Q: The target is a CopG family transcriptional regulator from Campylobacterales.

Target sequence: MKKTLFLTLVAATLSYAQMAKEMTVYKTPYCGCCGEWVKAMKKEGFKINTIVKNDINDIKQQNGITAGTSSCHTALIDGYVIEGHVDYSAIKRLLTDKPKDVKGLTVPGMVVGSPGMEMGNKKDPYNILAIKKDGTTEIYEKH

Starting minibinder: SDEEELLEDFMMMFMKFAKALRKLLEKLSEKGLSKKEYQIMMDIYFKFMNIMYMEMKKVYKELEQ

Here is the predicted structure of the unmutated complex.
């Protein structure tokens, strides 16, 4: 009984730790749509630490974000960069698959209809791009 | 309502223009902008886009009532 209770307790703590992954989100004071994205990610179960800075370009550069992959905010989770309004399902898949050749995901620019940028029923199509460690990109998901 | 649809259509059109502008800025960074000049322009671009989106969303929300 005591060994069974201990194994159950250890399993519960390991499961909780895995679900409680913390995402650090860098945004500027003027990025309201970033806040809406953060709210959406919190609803899906991420613990969010938001850091507000007037200039986040150094964080982008340190994490391999270039002109063609940049967006309004930059998030870091589990060694991956998440740039912009990336869908939760894509982030969940990334964190499950843990691909070794990928640095992160991006939705470049600001796209109406992406998470945190909803406007009624309107949606502009977009791709979620995988940022590879070799500096190239590839389509990760079509939306 | 017709006003809500018109606002959504205007927003989609504006966002397409903004996407083209961002791509032009990317090309300019390859041809003659310093890294710092490009960063300043992109910071202004994202600030402007965020203000436009948030203000248009406020108007859309009022029209839904």
């Amino acid at each position: 009984m005591k060994k069974t209770l201990f194994l159950t307790l250890v399993a519960a703590t390991l499961s909780y730790a895995q679900m409680a992954k913390e995402m650090t989100v860098y945004k500027t004071p003027y990025c309201g749509c970033c806040g809406e994205w953060v709210k959406a990610m919190k609803k899906e179960g991420f613990k969010i630490n938001t850091i507000v800075k007037n200039d986040i370009n150094d964080i982008k550069q340190q994490n391999g974000i270039t002109a063609g992959t940049s967006s309004c905010h930059t998030a870091l989770i589990d060694g991956y960069v998440i740039e912009g309004h990336v869908d939760y399902s894509a982030i969940k898949r990334l964190l499950t698959d843990k691909p070794k050749d990928v640095k992160g995901l991006t939705v470049p620019g600001m796209v109406v209809g992406s998470p945190g940028m909803e406007m009624g029923n309107k949606k502009d199509p977009y791709n979620i791009l995988a940022i590879k460690k070799d500096g190239t990109t590839e389509i990760y998901e079509k939306h | 309502s017709d006003e809500e649809e018109l606002l959504e259509d205007f927003m989609m059109m504006f966002m397409k223009f903004a996407k083209a502008l961002r791509k032009l800025l990317e090309k300019l960074s390859e041809k003659g902008l310093s890294k710092k000049e490009y960063q300043i322009m992109m910071d202004i671009y994202f600030k402007f886009m965020n203000i436009m989106y948030m203000e248009m969303k406020k108007v859309y929300k009022e029209l839904e009532q």

A: All structures and binding changes here come from a computational model, not from measurement.

Q: Binder Glu8, on helix 1, rests against target Lys122. Which way does Glu8→Ala move binding?

A: Predicted binding moves in neither direction, so the starting design stays. Alanine still touches Lys122, and binder Glu5 gains a salt bridge to that lysine, suggesting that the charge at position 8 is dispensable.

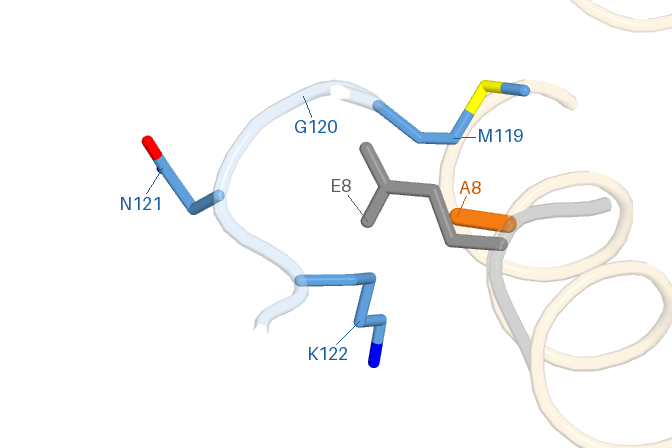
Glu8→Ala, with the old side chain gray, the new one orange, and target Met119, Gly120, Asn121 and Lys122 blue. Dashes in these pictures mark polar contacts in a single prediction; the discussion ignores those that don't recur across predictions.

Q: On helix 2, Gln39 touches target Asn57. Is Gln39→Phe favorable?

A: It is predicted to be neutral and is not kept. The ring reaches target Asn57 and Gln61, but binder Lys35 loses its hydrogen bond to Gln61, perhaps offsetting any gain.

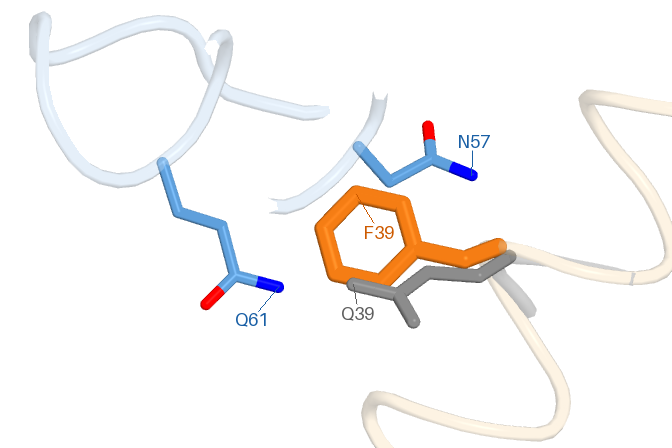
Gln39→Phe beside target Asn57 and Gln61.

Q: Tyr53, on helix 2, lies against target Cys33, Met117 and Met119, and hydrogen-bonds to the backbone of Met117 and Glu118. Does Tyr53→Phe disrupt association?

A: No, the model has it promoting association, making this the best design so far. Removing the hydroxyl removes the hydrogen bonds, but the ring stays against both methionines, and binder Met54 takes over the Cys33 contact. Those bonds may not repay the cost of pulling a hydroxyl out of water into this greasy patch.

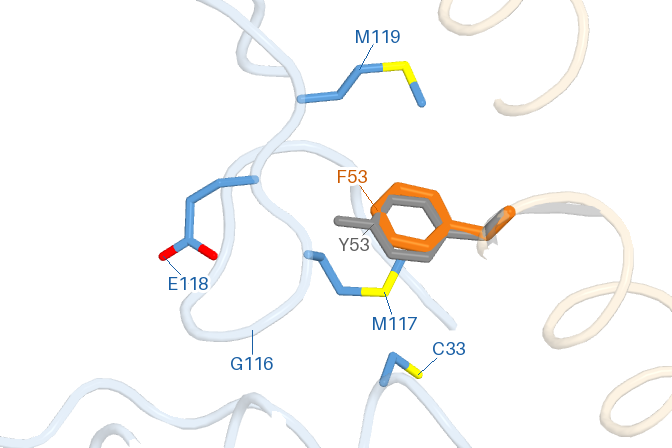
Tyr53→Phe with target Cys33, Met117, Glu118 and Met119.

Q: Asp43, on helix 2, hydrogen-bonds with target Tyr30 and Asn57 and sits near Asp55. How does Asp43→Asn compare with the best design so far?

A: It is predicted to bind better and is carried forward. Asparagine keeps the Asn57 bond, though not the one to Tyr30, and binder Lys57 gains a hydrogen bond to the backbone of target Glu118. The neutral amide probably relieves repulsion from the negative Asp55 while preserving the shape.

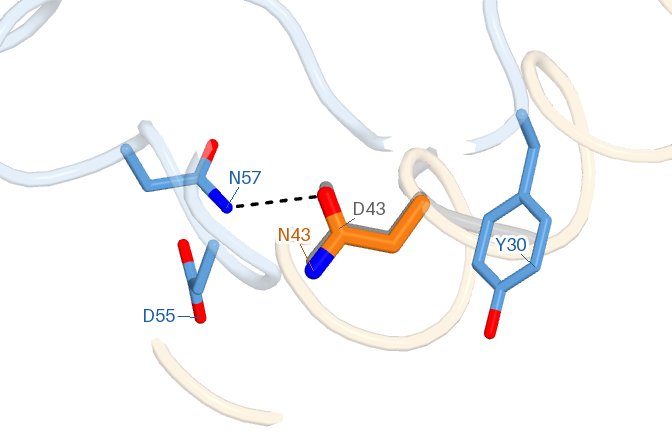
Asp43→Asn near target Tyr30, Asp55 and Asn57.

Q: Binder Glu8 now touches target Gly120 and Lys122. Does Glu8→Asn strengthen binding?

A: No, predicted binding gets far weaker, so glutamate stays. Asparagine finds no lasting contact, binder Asp9 loses its salt bridge to Lys122, and binder Met11 and Met12 leave target Val112. A short polar residue that favors helices poorly may unsettle this whole stretch.

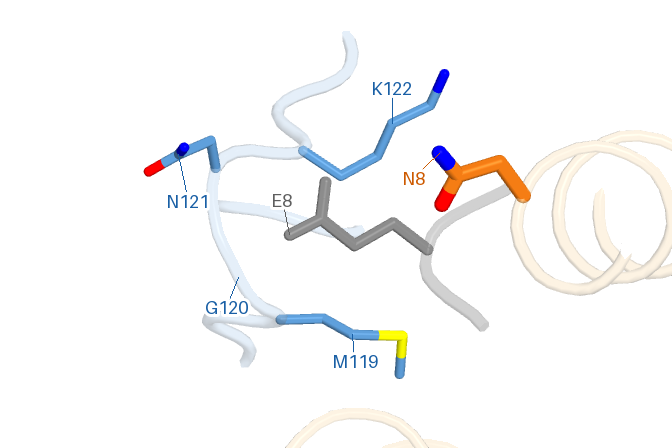
Glu8→Asn alongside target Met119 through Lys122.

Q: Phe46, on helix 2, nestles among target Ser71, Cys72, Gly109 and Met110. In which direction does Phe46→Gln take binding?

A: Sharply downward in the prediction, and the change is dropped. Glutamine retains only Cys72. Binder Asn50 loses its hydrogen bonds to the backbone of target Gly32 and Cys33, although binder Arg22 gains backbone partners in target Ala67 and Ser70. A flexible amide seems unable to replace the broad ring.

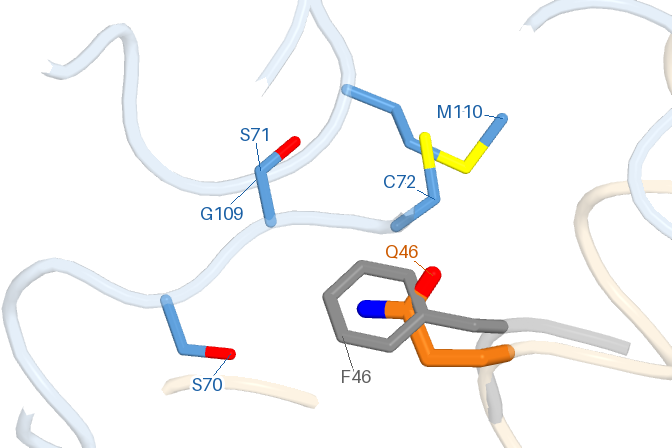
Phe46→Gln among target Ser71, Cys72, Gly109 and Met110.

Q: Binder Phe53 lies against target Met117 and Met119. Is Phe53→Leu a favorable change?

A: No, it is computed to be strongly unfavorable, so Phe53 remains. Leucine touches both methionines and adds target Met110, but binder Glu8 and Asp9 lose target Lys122, and binder Met12 loses target Val112. The flat ring may help seat the binder so that both helices engage.

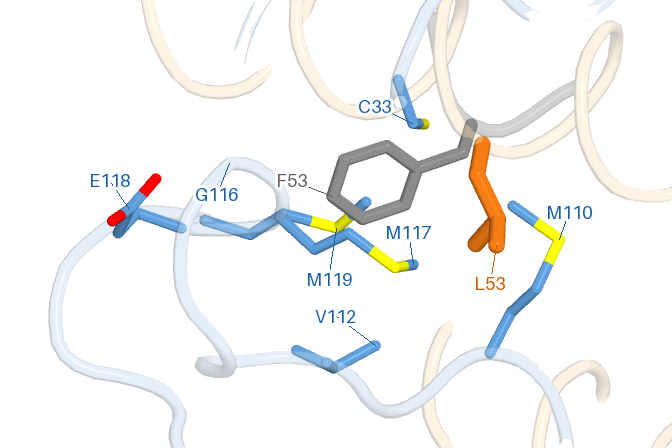
Phe53→Leu with target Met110, Val112, Met117 and Met119.

Q: Ser29, on helix 1, only grazes target Ala67. Does Ser29→Met disrupt association?

A: No, modelled association is unaffected, and serine stays. The longer methionine finds no stable partner, presumably because this position lies at the fringe of the interface.

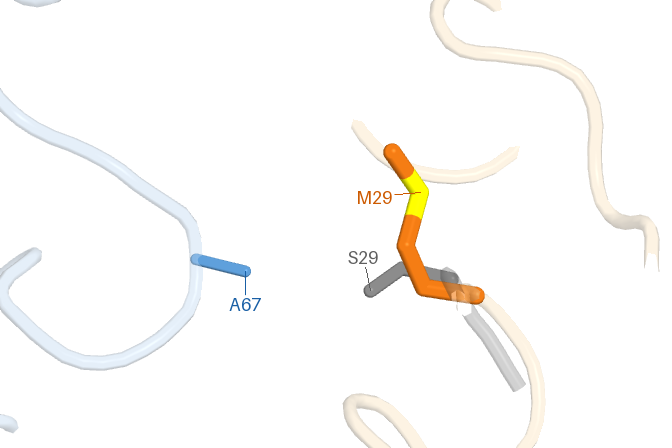
Ser29→Met near target Ala67.

Q: With binder Glu8 still against target Gly120 and Lys122, how does the Glu8→Leu candidate compare?

A: It is expected to bind better and becomes the best design so far. Leucine contacts target Met119 and Lys122, while binder Met11 reaches that lysine and binder Met56 that methionine. Binder Asp9 loses its salt bridge. Leucine suits a helix, and its nonpolar packing around Met119 and the lysine's hydrocarbon stem plausibly outweighs that loss.

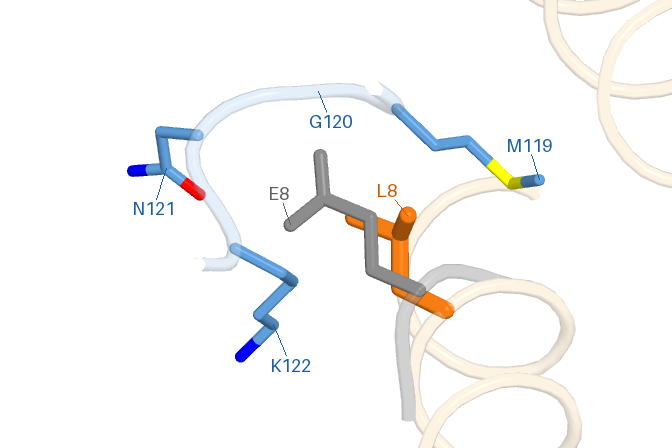
Glu8→Leu beside target Met119 through Lys122.

Q: Tyr60, on helix 2, covers target Met119 and Gly120. Does Tyr60→Ser strengthen binding?

A: No, computed binding is much weaker, and tyrosine is retained. Serine makes no sustained contact, binder Met56 leaves Met119, and binder Met11 leaves target Val112 and Lys122, although the binder's Asp9 salt bridge returns. Removing the ring likely loosens the surrounding nonpolar cluster.

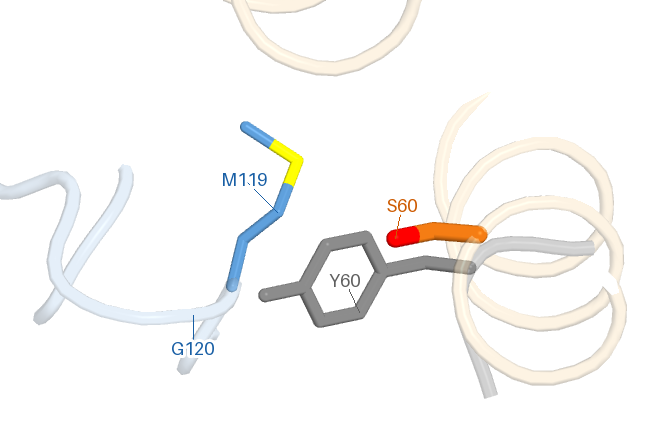
Tyr60→Ser with target Met119 and Gly120.

Q: Lys47, on helix 2, leans on target Tyr30. Does Lys47→Arg move binding up or down?

A: The prediction shows no real shift, so lysine stays. Arginine leans on the same ring, and either long, positive side chain appears adequate.

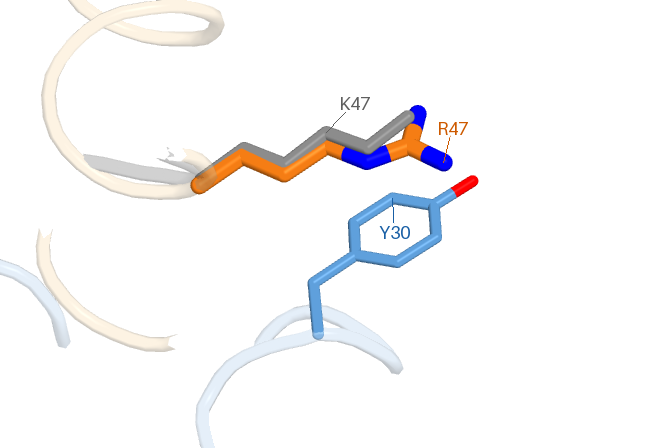
Lys47→Arg beside target Tyr30.

Q: Binder Phe46 still meets target Ser71, Cys72, Gly109 and Met110. Is Phe46→Ile favorable?

A: No, it is predicted to be highly unfavorable and is discarded. Like glutamine, isoleucine reaches only Cys72, and binder Glu26 also loses target Ala67. Since polar and nonpolar replacements both fare badly, the site probably needs the ring's reach and shape beyond mere greasiness.

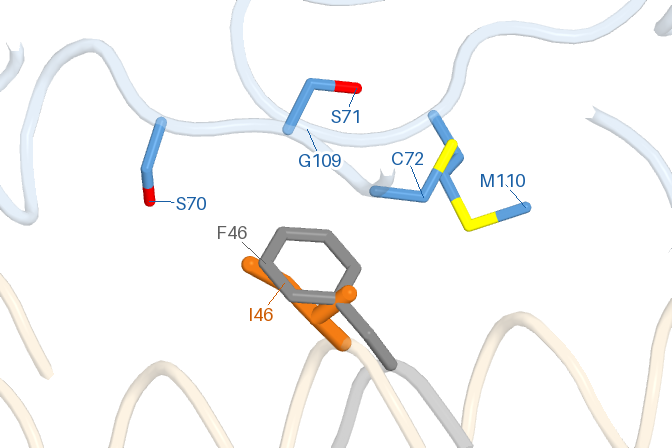
Phe46→Ile among target Ser71, Cys72, Gly109 and Met110.

Q: Met11, on helix 1, touches target Val112, Met119 and Lys122. Does Met11→Thr disrupt association?

A: No, predicted association is about the same, and the change is not adopted. Threonine keeps only Met119, and binder Met56 loses its contact with that residue. The contacts do not explain why these losses cost so little.

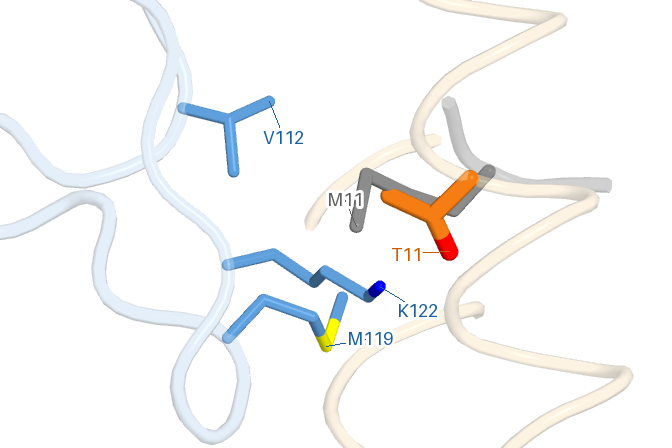
Met11→Thr with target Val112, Met119 and Lys122.

Q: Binder Leu8 sits against target Met119 and Lys122. How does Leu8→Phe compare with the best design so far?

A: It binds far worse in the model, so leucine stays. The ring touches Lys122 but misses Met119. Binder Met11 and Met12 both lose Lys122, with Met12 picking up target Asp124, and binder Asn50 loses its packing against target Cys33. The rigid ring may be too bulky for this spot.

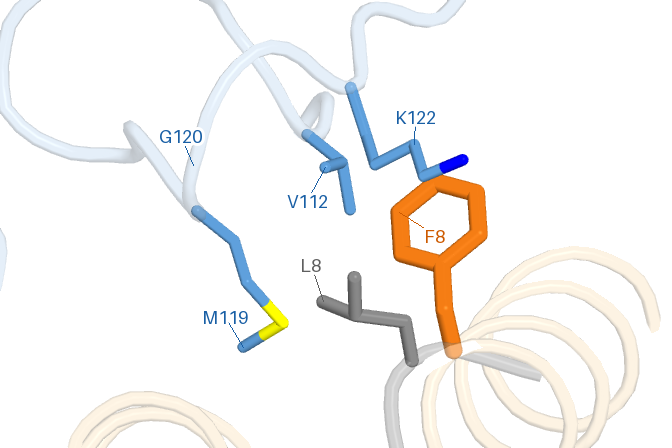
Leu8→Phe near target Val112, Met119, Gly120 and Lys122.

Q: Lys35, on helix 2, hydrogen-bonds to target Gln61. Does Lys35→Arg strengthen binding?

A: No, predicted binding stays level, and lysine is kept. Arginine only brushes Gln61, while binder Tyr38 gains a hydrogen bond to the backbone of target Ala67, possibly an even trade.

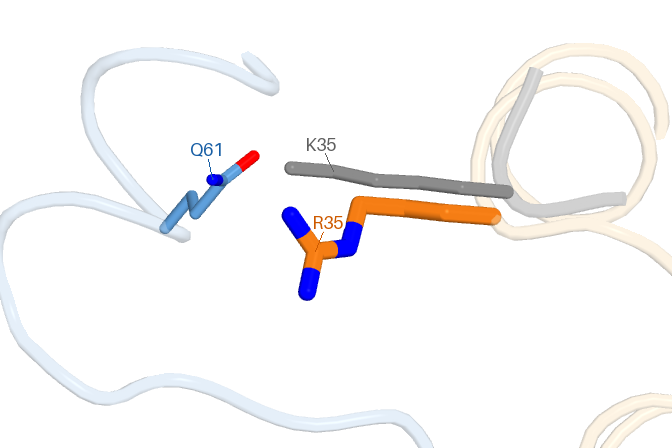
Lys35→Arg beside target Gln61.

Q: Binder Tyr60 still lies over target Met119 and Gly120. Which way does Tyr60→Phe shift binding?

A: Neither way, by the prediction, so tyrosine stays. Phenylalanine preserves both contacts, and binder Leu7 also reaches Met119. Together with the serine candidate, this suggests that the ring matters and the hydroxyl adds little.

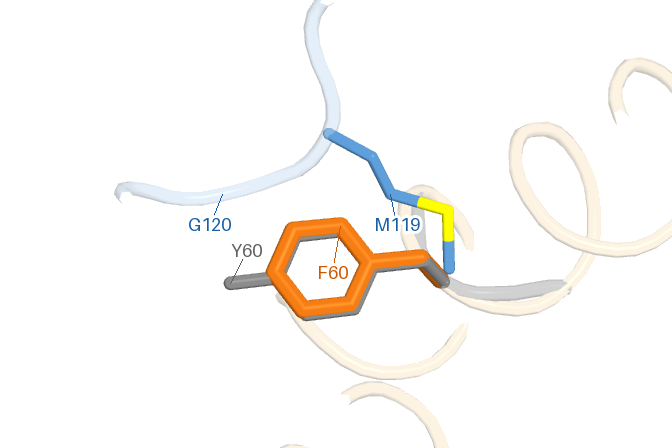
Tyr60→Phe with target Met119 and Gly120.

Q: Asp9, on helix 1, now makes only glancing contact with target Lys122. Does Asp9→Tyr disrupt association?

A: No, computed association is essentially unchanged, and aspartate remains. Tyrosine finds no consistent partner, and with the salt bridge already gone there is probably little to lose.

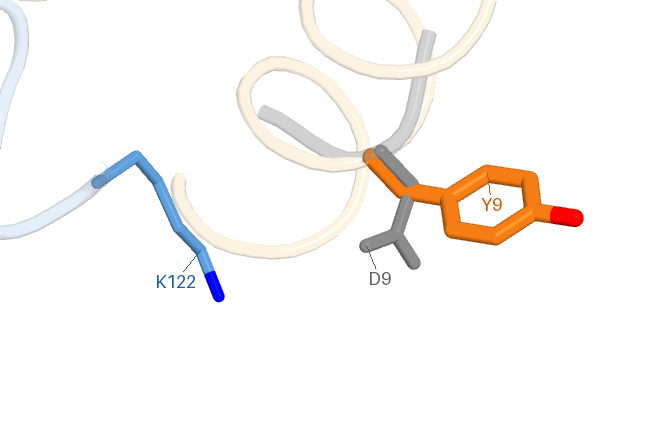
Asp9→Tyr near target Lys122.

Q: Which design is best overall?

A: The one combining Tyr53→Phe, Asp43→Asn and Glu8→Leu. It is predicted to bind far better than the start, and its interface is modelled with confidence.

Final sequence: SDEEELLLDFMMMFMKFAKALRKLLEKLSEKGLSKKEYQIMMNIYFKFMNIMFMEMKKVYKELEQ

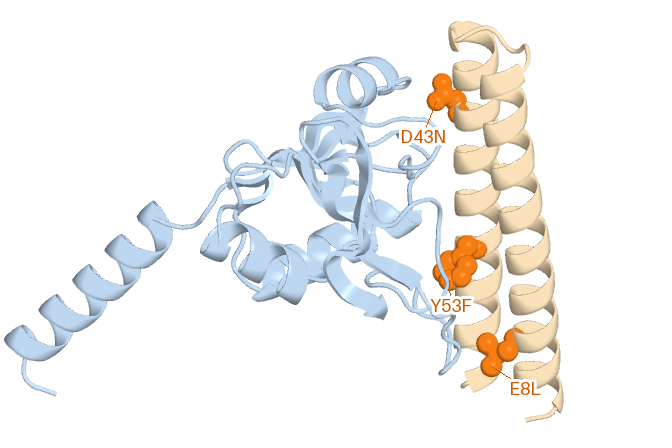
The final complex, with the target pale blue, the binder pale orange and the changed side chains as orange spheres.

Q: What does this target want from a binder?

A: The predictions favor well-fitted nonpolar side chains around the target's methionine-rich loops. Binder Phe46 covers target Cys72 and Met110, binder Phe53 meets target Met117 and Met119, and binder Leu8 and an aromatic ring at 60 also gather around Met119. At binder position 43 they favor a neutral amide, which in the final design hydrogen-bonds to target Asp55 and Asn57. Binder Asn50 bonds to the target backbone, though no candidate tests it directly. Binder positions 9, 11, 29, 35, 39 and 47 tolerate the changes tried without predicted gain.

The predictions argue against an acid facing target Asp55 and, on the binder, against a ring hydroxyl at 53, asparagine or phenylalanine at 8, and giving up the rings at 46, 53 or 60.